The surface that this binder covers is largely greasy. Isoleucines, leucine and proline from neighboring strands line up beside a cluster of phenylalanines, while a lysine, a glutamate and an aspartate add charge, and an asparagine and a threonine offer polar contacts. The target is a DUF4178 domain-containing protein from Vibrio, and the binder is a nanobody, which reaches its target mainly through three variable loops, CDR1, CDR2 and CDR3. The interfaces described here are computer models, and every binding outcome was predicted from them, not measured.

Target sequence: MKIISPIITSNTRKTEFLILKELKLRTYSGWEKAFLVCDTDCKRVECYLASDFNTEFSFKKDSTIVVQEHCLSIKHEDCQKWFHTKSNGMYSFITELWIFIEGGFLSGVLYRSVEDDESYVRDSGDFTASFTKK

Starting binder sequence: QVQLQESGGGLVQPGGSLRLSCAASGTTVSSSFMGWYRQAPGKERELVASILNERIIYYAESVEGRFTISRDNVKNTLYLQMNSLKPEDTAMYYCRDFFSGSWGQGTQVTVSS

Modelled complex:
């Protein structure tokens, strides 16, 4: 089935993206609202803190794209499992990605709770310090 | 489960105005990515307007300046204010929640003298 989606453009890099999802990004302030985006081929995934997103992107005027496959359709059964050391919750590792925050990029991890299917992002160092591979 | 119900369509003369409503349940309109599509007979469905937040709003060139997308967080409702309507605006109008992929059933807008 064909799905027509608007295109957003990074104001500073002029690259084109699609909005995939709103989710929570772990920062020093705790959990903050963020947006997950991908390039128009849905091969490169990036996460933007919501305040940075609002200044870095605009919809491309009169431009849409037909989307046939969604890059976030990866199922839990196809993912490496990690558990959160403090809570013992089980999570699926989805992908590494770049996090844009305060004008710069950090290496991060997108992961999803097996229990409630919620998606989260945090920097890669924090992920490896807080989770244990199963 | 997300449910979307459009209303506010009807017959109007050229130059007239209508306001479409999309009442949502199972999602919070203020924290979702929402839009309006339209489909005229024999034509492909096209995106008319979408809203992520008050700063990130899209309009198709054919409606920019005449249509305004907005939302009411208390009523959990998405709106499309349509002014200066033209015969070429005649179509079935659909509400969509992009994050869930859900569609409404549509509301007919007919602009004719």
């Amino acid at each position: 089935m064909k799905i027509i989606s608007p295109i957003i453009t990074s104001n500073t890099r002029k690259t084109e993206f699609l909005i995939l999802k709103e989710l929570k990004l772990r920062t020093y302030s705790g959990w903050e609202k963020a947006f997950l985006v991908c390039d128009t081929d849905c091969k490169r995934v990036e996460c933007y803190l919501a305040s940075d997103f609002n200044t870095e992107f605009s919809f491309k005027k009169d431009s849409t794209i037909v989307v046939q496959e969604h890059c976030l359709s990866i199922k839990h059964e196809d993912c490496q499992k990690w558990f959160h050391t403090k809570s013992n919750g089980m999570y699926s590792f989805i992908t590494e990605l770049w996090i844009f925050i305060e004008g710069g990029f950090l290496s991060g991890v997108l992961y999803r709770s097996v229990e409630d299917d919620e998606s989260y992002v945090r920097d890669s160092g924090d992920f490896t310090a807080s989770f244990t591979k199963k | 489960q997300v449910q979307l119900q459009e209303s506010g369509g009807g017959l109007v003369q050229p130059g007239g105005s209508l306001r479409l409503s999309c009442a949502a349940s199972g999602t919070t309109v203020s924290s979702s990515f929402m839009g309006w599509y339209r489909q005229a007979p024999g034509k492909e469905r096209e995106l008319v307007a979408s809203i992520l937040n008050e700063r990130i709003i899209y309009y198709a060139e054919s409606v920019e300046g005449r249509f305004t997308i907005s939302r009411d967080n208390v009523k959990n409702t998405l709106y499309l204010q349509m002014n200066s309507l033209k015969p070429e605006d005649t179509a079935m109008y659909y509400c969509r929640d992009f994050f869930s992929g859900s569609w409404g059933q549509g509301t007919q807008v007919t602009v004719s003298s």

Residues are counted straight along each chain, not by an antibody scheme. In the starting model, CDR1 placed Phe33 against the target's Pro6, Ile19 and Phe59. CDR2 covered the phenylalanine cluster with Leu52, Ile56 and Tyr58, and CDR3 set Phe98 on Pro6 and Phe99 along the strand from Ile19 to Glu22. Framework residue Tyr37 added a hydrogen bond to the backbone of target Ile4.

The first candidate carried L52V/I57R/F98L. Leu52 had sat against target Phe35 and Phe53, Ile57 had only grazed Phe59, and Phe98 had rested on Pro6. Predicted binding was far weaker than for the starting design, which stayed the best design so far. The model settled on no reliable placement, so there were no new contacts to read. One plausible factor is that Arg57 brought a charge to a greasy area, but the three swaps were not separated.

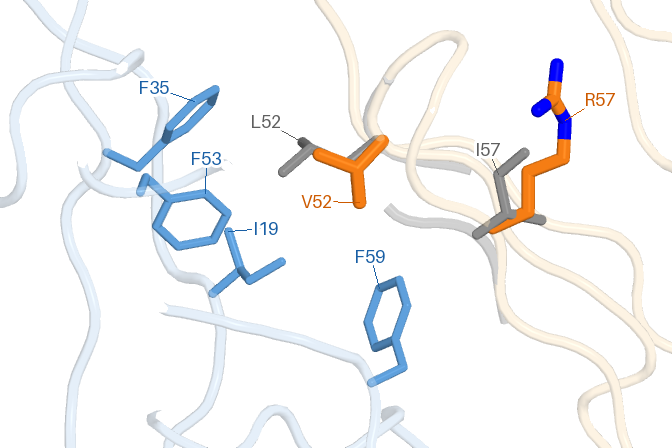
L52V and I57R laid onto the earlier design's pose, with old side chains in gray, new ones in orange and target residues Ile19, Phe35, Phe53 and Phe59 in blue. Dashes in these pictures mark polar contacts in a single prediction; the text goes by what most predictions agree on, which may be fewer bonds.

Next came N53K/Y58L, both in CDR2. Asn53 had made a hydrogen bond with target Asn54, and Tyr58 had lain against Phe59 and Thr64. This candidate scored far below the starting design, which was kept, and its modelled interface was too uncertain to interpret. Leucine is greasy but lacks tyrosine's aromatic ring and hydroxyl, which may have mattered beside Phe59 and Thr64. The share due to N53K is unknown.

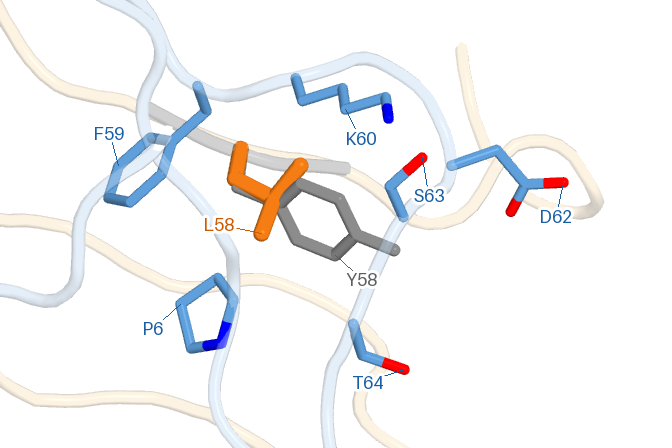
Y58L laid onto the earlier design's pose, near target residues Pro6, Phe59, Lys60, Asp62, Ser63 and Thr64.

F33Y was then tried alone, at the CDR1 position touching Pro6, Ile19 and Phe59. Predicted affinity was about the same, and the starting design remained the reference. Tyr33 still met Ile19 and Phe59 but no longer Pro6. The two side chains share an aromatic ring, which probably explains why so little changed.

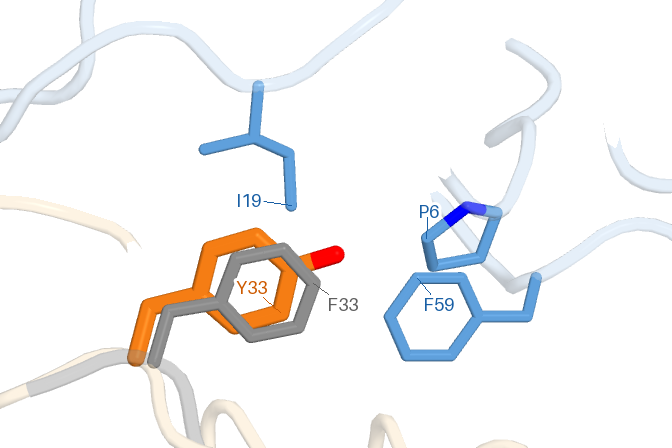
F33Y beside target residues Pro6, Ile19 and Phe59.

Another candidate combined S31D/N53S/I56F. Ser31, in CDR1, had made slight contact with target Glu22; Asn53 held its hydrogen bond with Asn54; and Ile56 lay on Phe53 and Phe59. The trio was predicted to bind far worse than the starting design, which was not replaced. No dependable pose emerged. Asp31 would have put a negative charge near the negative Glu22, a likely but unproven part of the trouble.

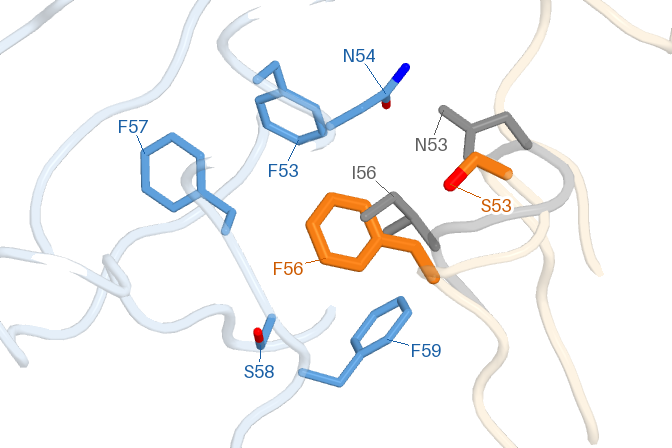
I56F and N53S near target residues Phe53, Asn54, Phe57, Ser58 and Phe59.

S31H/Y58I followed, altering the slight contact with Glu22 and the tyrosine resting on Phe59 and Thr64. The pair was predicted to weaken binding greatly, so the starting design still stood, and the model again gave no trustworthy contacts. Isoleucine, like leucine before it, has neither ring nor hydroxyl, so the loss of Tyr58 may have contributed, though S31H cannot be excluded.

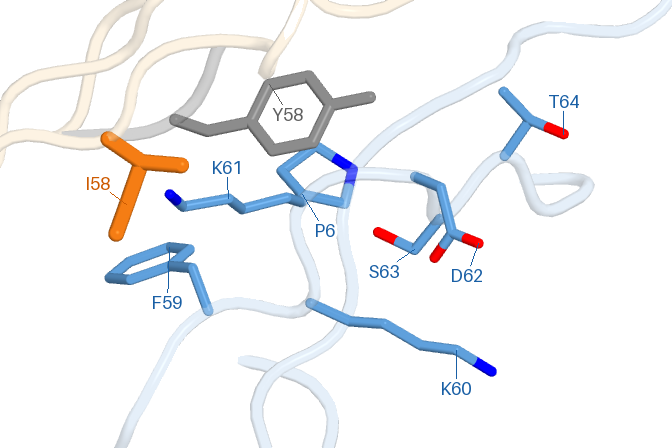
Y58I near target residues Pro6, Phe59, Lys60, Lys61, Asp62, Ser63 and Thr64.

I56F was next tested by itself, replacing the isoleucine that touched target Phe53 and Phe59. Predicted binding was stronger, and this became the best design so far. Phe56 kept both contacts and added Ile8, Phe57 and Ser58. Nearby, the side chain of Arg55 gained a hydrogen bond to the backbone of Asn54, while framework Glu61 gave up its contact with Asp62. A larger, aromatic side chain probably suits this phenylalanine-rich pocket. The result also suggests that I56F was not what sank the earlier trio, at least not on its own.

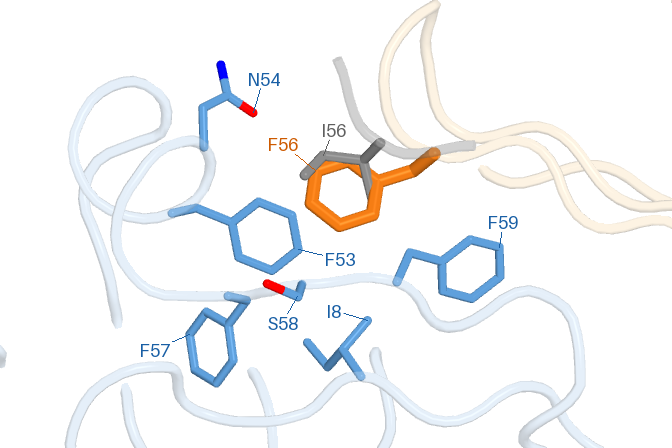
I56F among target residues Ile8, Phe53, Asn54, Phe57, Ser58 and Phe59.

On top of I56F, the next candidate added F33Y/F99W. Phe33 had touched Pro6 and Ile19, and Phe99 had run along Ile19, Leu20, Lys21, Glu22 and Phe35. The pair scored above the I56F design and took its place. Tyr33 kept only Ile19. Trp99 held Leu20 and Lys21, left Ile19, Glu22 and Phe35, and took up Leu36, Ile74 and Leu110. Ser31 now met Glu22, Leu52 met Ile19, and Phe98 met Leu72. Because F33Y alone had changed little in the starting design, the larger tryptophan is the likelier source of the gain, but the two were not separated here.

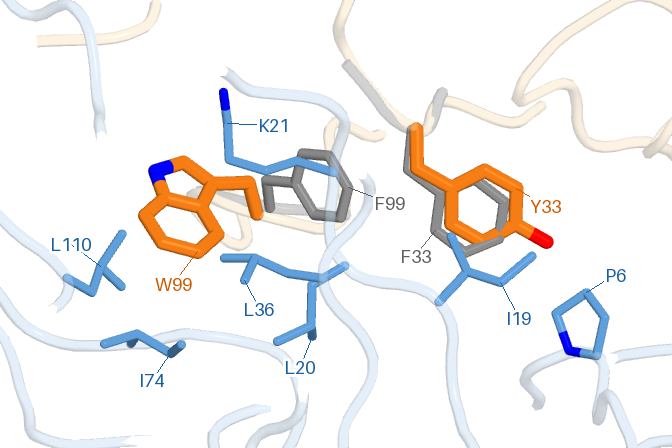
F99W and F33Y, with the old binder laid onto the new pose, near target residues Pro6, Ile19, Leu20, Lys21, Leu36, Ile74 and Leu110.

S31T/R55W came next. By now Ser31 shared a backbone-to-backbone hydrogen bond with Glu22 and rested against it, while Arg55 touched Asn54 and bonded to its backbone. Predicted affinity was far lower, and the previous design was retained. Thr31 kept only a faint contact with Glu22. Trp55 still lay on Asn54 but without the hydrogen bond, which tryptophan's mostly greasy side chain was apparently unable to replace. Trp99 picked up Ile19 and Glu22 but dropped Leu36, and Leu52 and Phe98 lost their contacts with Ile19 and Leu72.

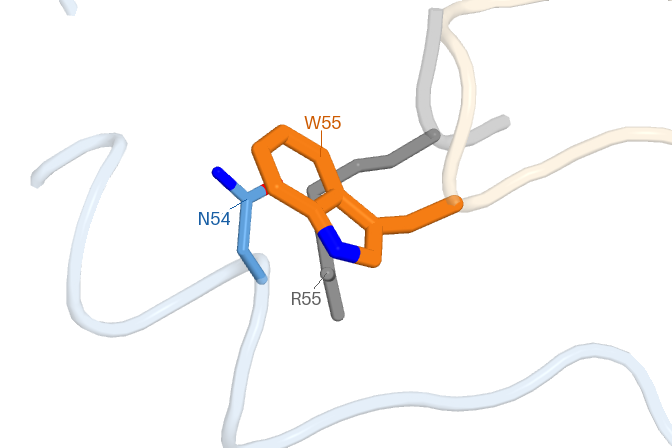
R55W beside target residue Asn54.

T28Y/S31L also changed CDR1. Thr28 had made only a marginal contact with target Glu118, and Ser31 had its contact and backbone hydrogen bond with Glu22. The candidate was predicted to bind much worse, leaving the best design unchanged, and its placement was unreliable. Both replacements are much bulkier than the originals, so crowding is possible, but the contacts cannot show it.

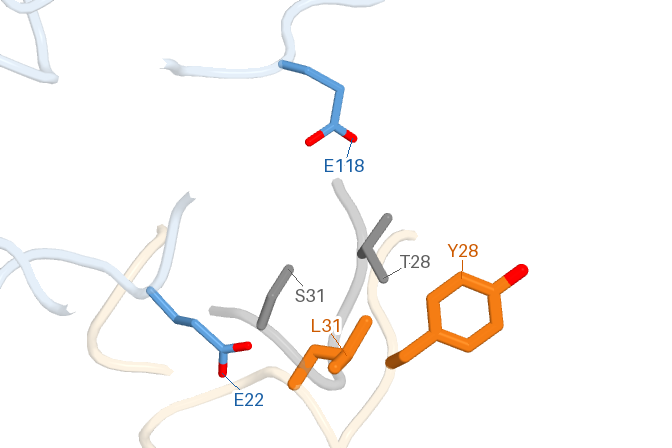
S31L and T28Y near target residues Glu22 and Glu118.

Y33P took away the tyrosine that touched Ile19. This single swap was predicted to weaken binding severely, and Tyr33 was kept. The model found no convincing interface. Proline has no aromatic ring and stiffens the backbone, and either could be to blame.

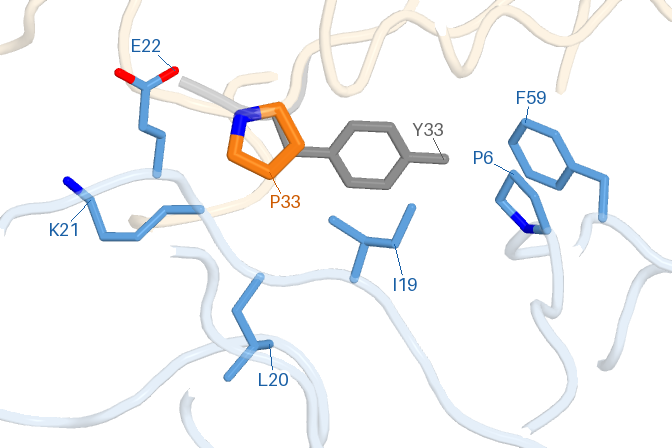
Y33P laid onto the earlier design's pose, near target residues Pro6, Ile19, Leu20, Lys21, Glu22 and Phe59.

Then came L52I/Y59F/G101L. Leu52 touched Ile19, Phe35 and Phe53; Tyr59 had no steady contact with the target; and Gly101, in CDR3, only brushed Glu69 and Ser73. Predicted binding was far stronger, and this became the best design so far. Leu101 now sat firmly against Glu69 and Ser73. Ile52 exchanged Phe53 for Lys21, Phe59 of the binder still had no steady contact, and Asn53 gained Phe35 and a hydrogen bond with Asn54. Ser31 and Trp99 lost their contacts with Glu22 and Leu110. Leucine's added bulk where glycine has no side chain may have helped, but the credit belongs to the group.

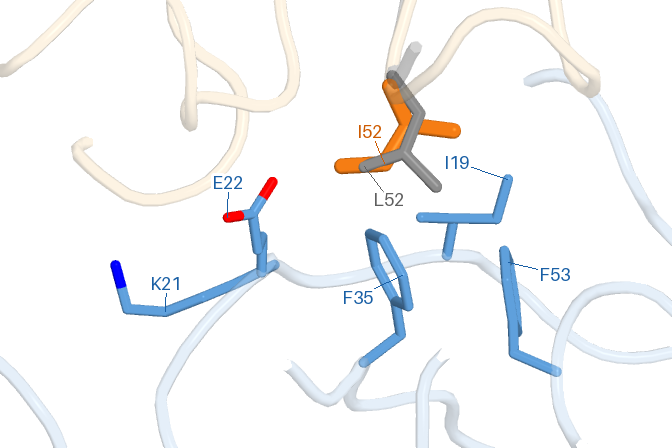
L52I near target residues Ile19, Lys21, Glu22, Phe35 and Phe53.

F98L/W99F altered neighboring CDR3 aromatics. Phe98 rested on Leu72, while Trp99 covered Leu20, Lys21, Leu36, Ser73 and Ile74, its backbone also hydrogen-bonding to Ser73. The candidate scored far below the best design, which stayed in place, and no reliable contacts remained to compare. Both swaps shrink a greasy side chain, a likely cost. Phe99 had served in the earlier designs, though, so the loss may depend on its partner or its new surroundings.

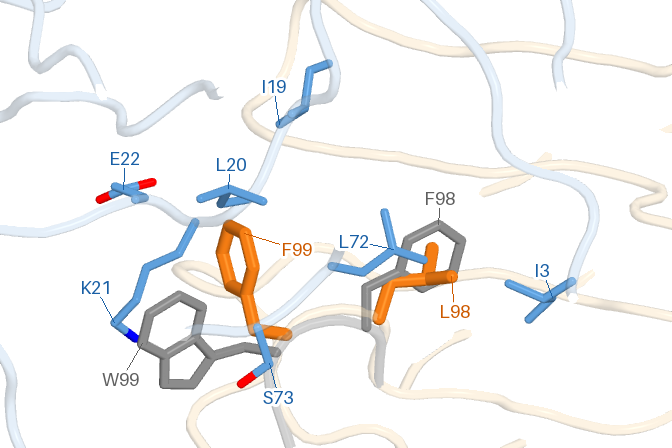
W99F and F98L laid onto the earlier design's pose, near target residues Ile3, Ile19, Leu20, Lys21, Glu22, Leu72 and Ser73.

R55G tested Arg55 alone, removing the side chain that touched Asn54 and bonded to its backbone. Predicted binding was far weaker, so the arginine stayed. Gly55 made only a trace of contact with Asn54. Trp99 gained Ile19, Glu22 and Phe35, but Ile52 lost Lys21, Asn53 lost Phe35 and Phe98 lost Leu72. Losing the arginine's hydrogen bond is the simplest explanation.

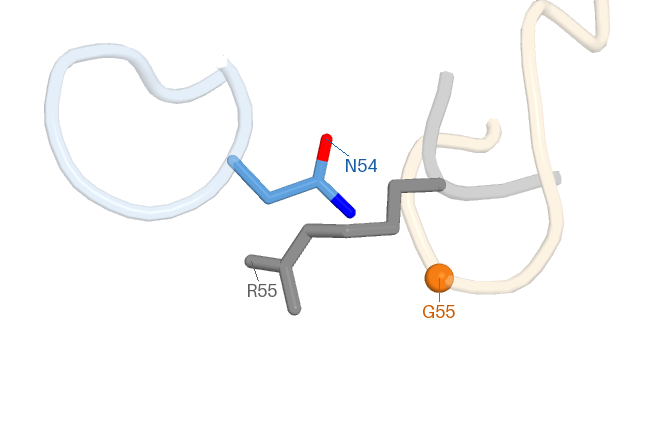
R55G beside target residue Asn54.

W99F/L101E returned to CDR3, where Trp99 had the contacts just described and Leu101 lay on Glu69 and Ser73. The pair was predicted to bind far worse, and the best design held. Its pose could not be trusted. Glu101 would have set a negative charge near the negative Glu69, a probable penalty, though W99F came with it.

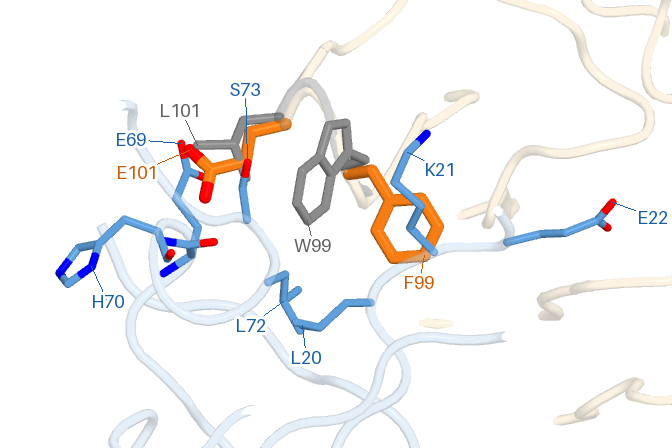
W99F and L101E laid onto the earlier design's pose, near target residues Leu20, Lys21, Glu22, Glu69, His70, Leu72 and Ser73.

S31D/Y58N paired Ser31, now only lightly touching Glu22, with Tyr58, which lay on Pro6, Phe59 and Thr64. Predicted affinity fell far below that of the best design, which was kept, and the model offered no firm interface. Asparagine is polar but has no ring to set against Phe59, while Asp31 again brought negative charge toward Glu22; either may have contributed.

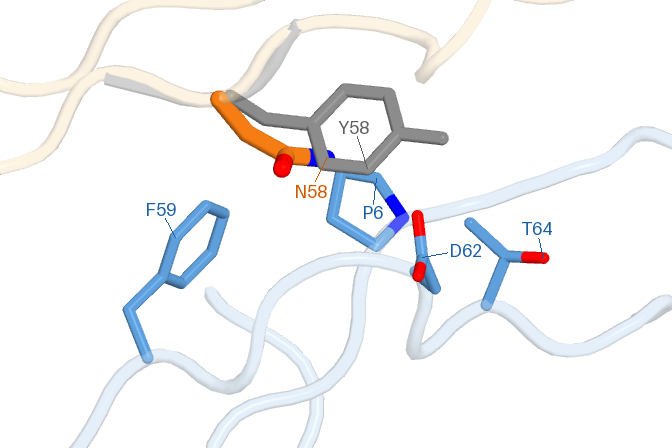
Y58N laid onto the earlier design's pose, near target residues Pro6, Phe59, Asp62 and Thr64.

The overall best was therefore the design carrying F33Y/L52I/I56F/Y59F/F99W/G101L, predicted to bind far better than the starting one.

Best binder sequence: QVQLQESGGGLVQPGGSLRLSCAASGTTVSSSYMGWYRQAPGKERELVASIINERFIYFAESVEGRFTISRDNVKNTLYLQMNSLKPEDTAMYYCRDFWSLSWGQGTQVTVSS

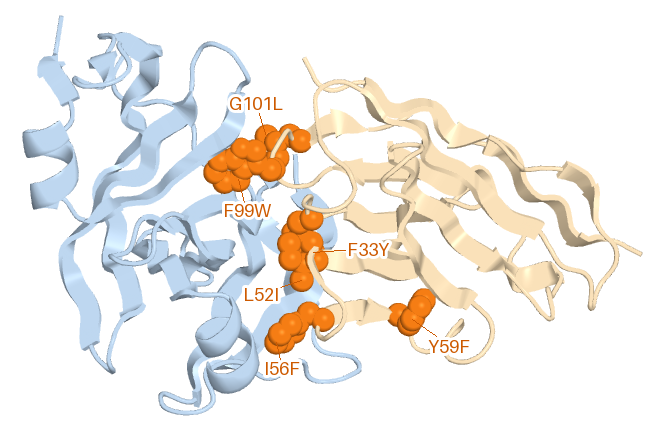
The whole complex, with the target in pale blue, the binder in pale orange and the side chains that differ from the start as orange spheres.

What this target seems to want is a broad greasy surface with a few well-placed polar contacts. The clearest lessons come from swaps tested alone. The predictions favor phenylalanine over isoleucine at 56, against the target's phenylalanine cluster; an aromatic residue at 33, where phenylalanine and tyrosine scored alike and proline did badly; and arginine at 55, bonded to the backbone of Asn54.

Other lessons are less certain because edits came together. Tryptophan at 99 and leucine at 101 both belonged to improved designs, and CDR3 appears to want large greasy side chains there, with no negative charge near Glu69. Phenylalanine at 98 is worth keeping, since both candidates with leucine there did poorly. Tyrosine at 58 looks valuable: leucine, isoleucine and asparagine all appeared in much weaker candidates. Asparagine at 53 is the safer choice for meeting Asn54, and isoleucine at 52 was compatible with the best result. Serine at 31 is also best left alone, above all not exchanged for aspartate near Glu22, although its own contact was slight in the best design.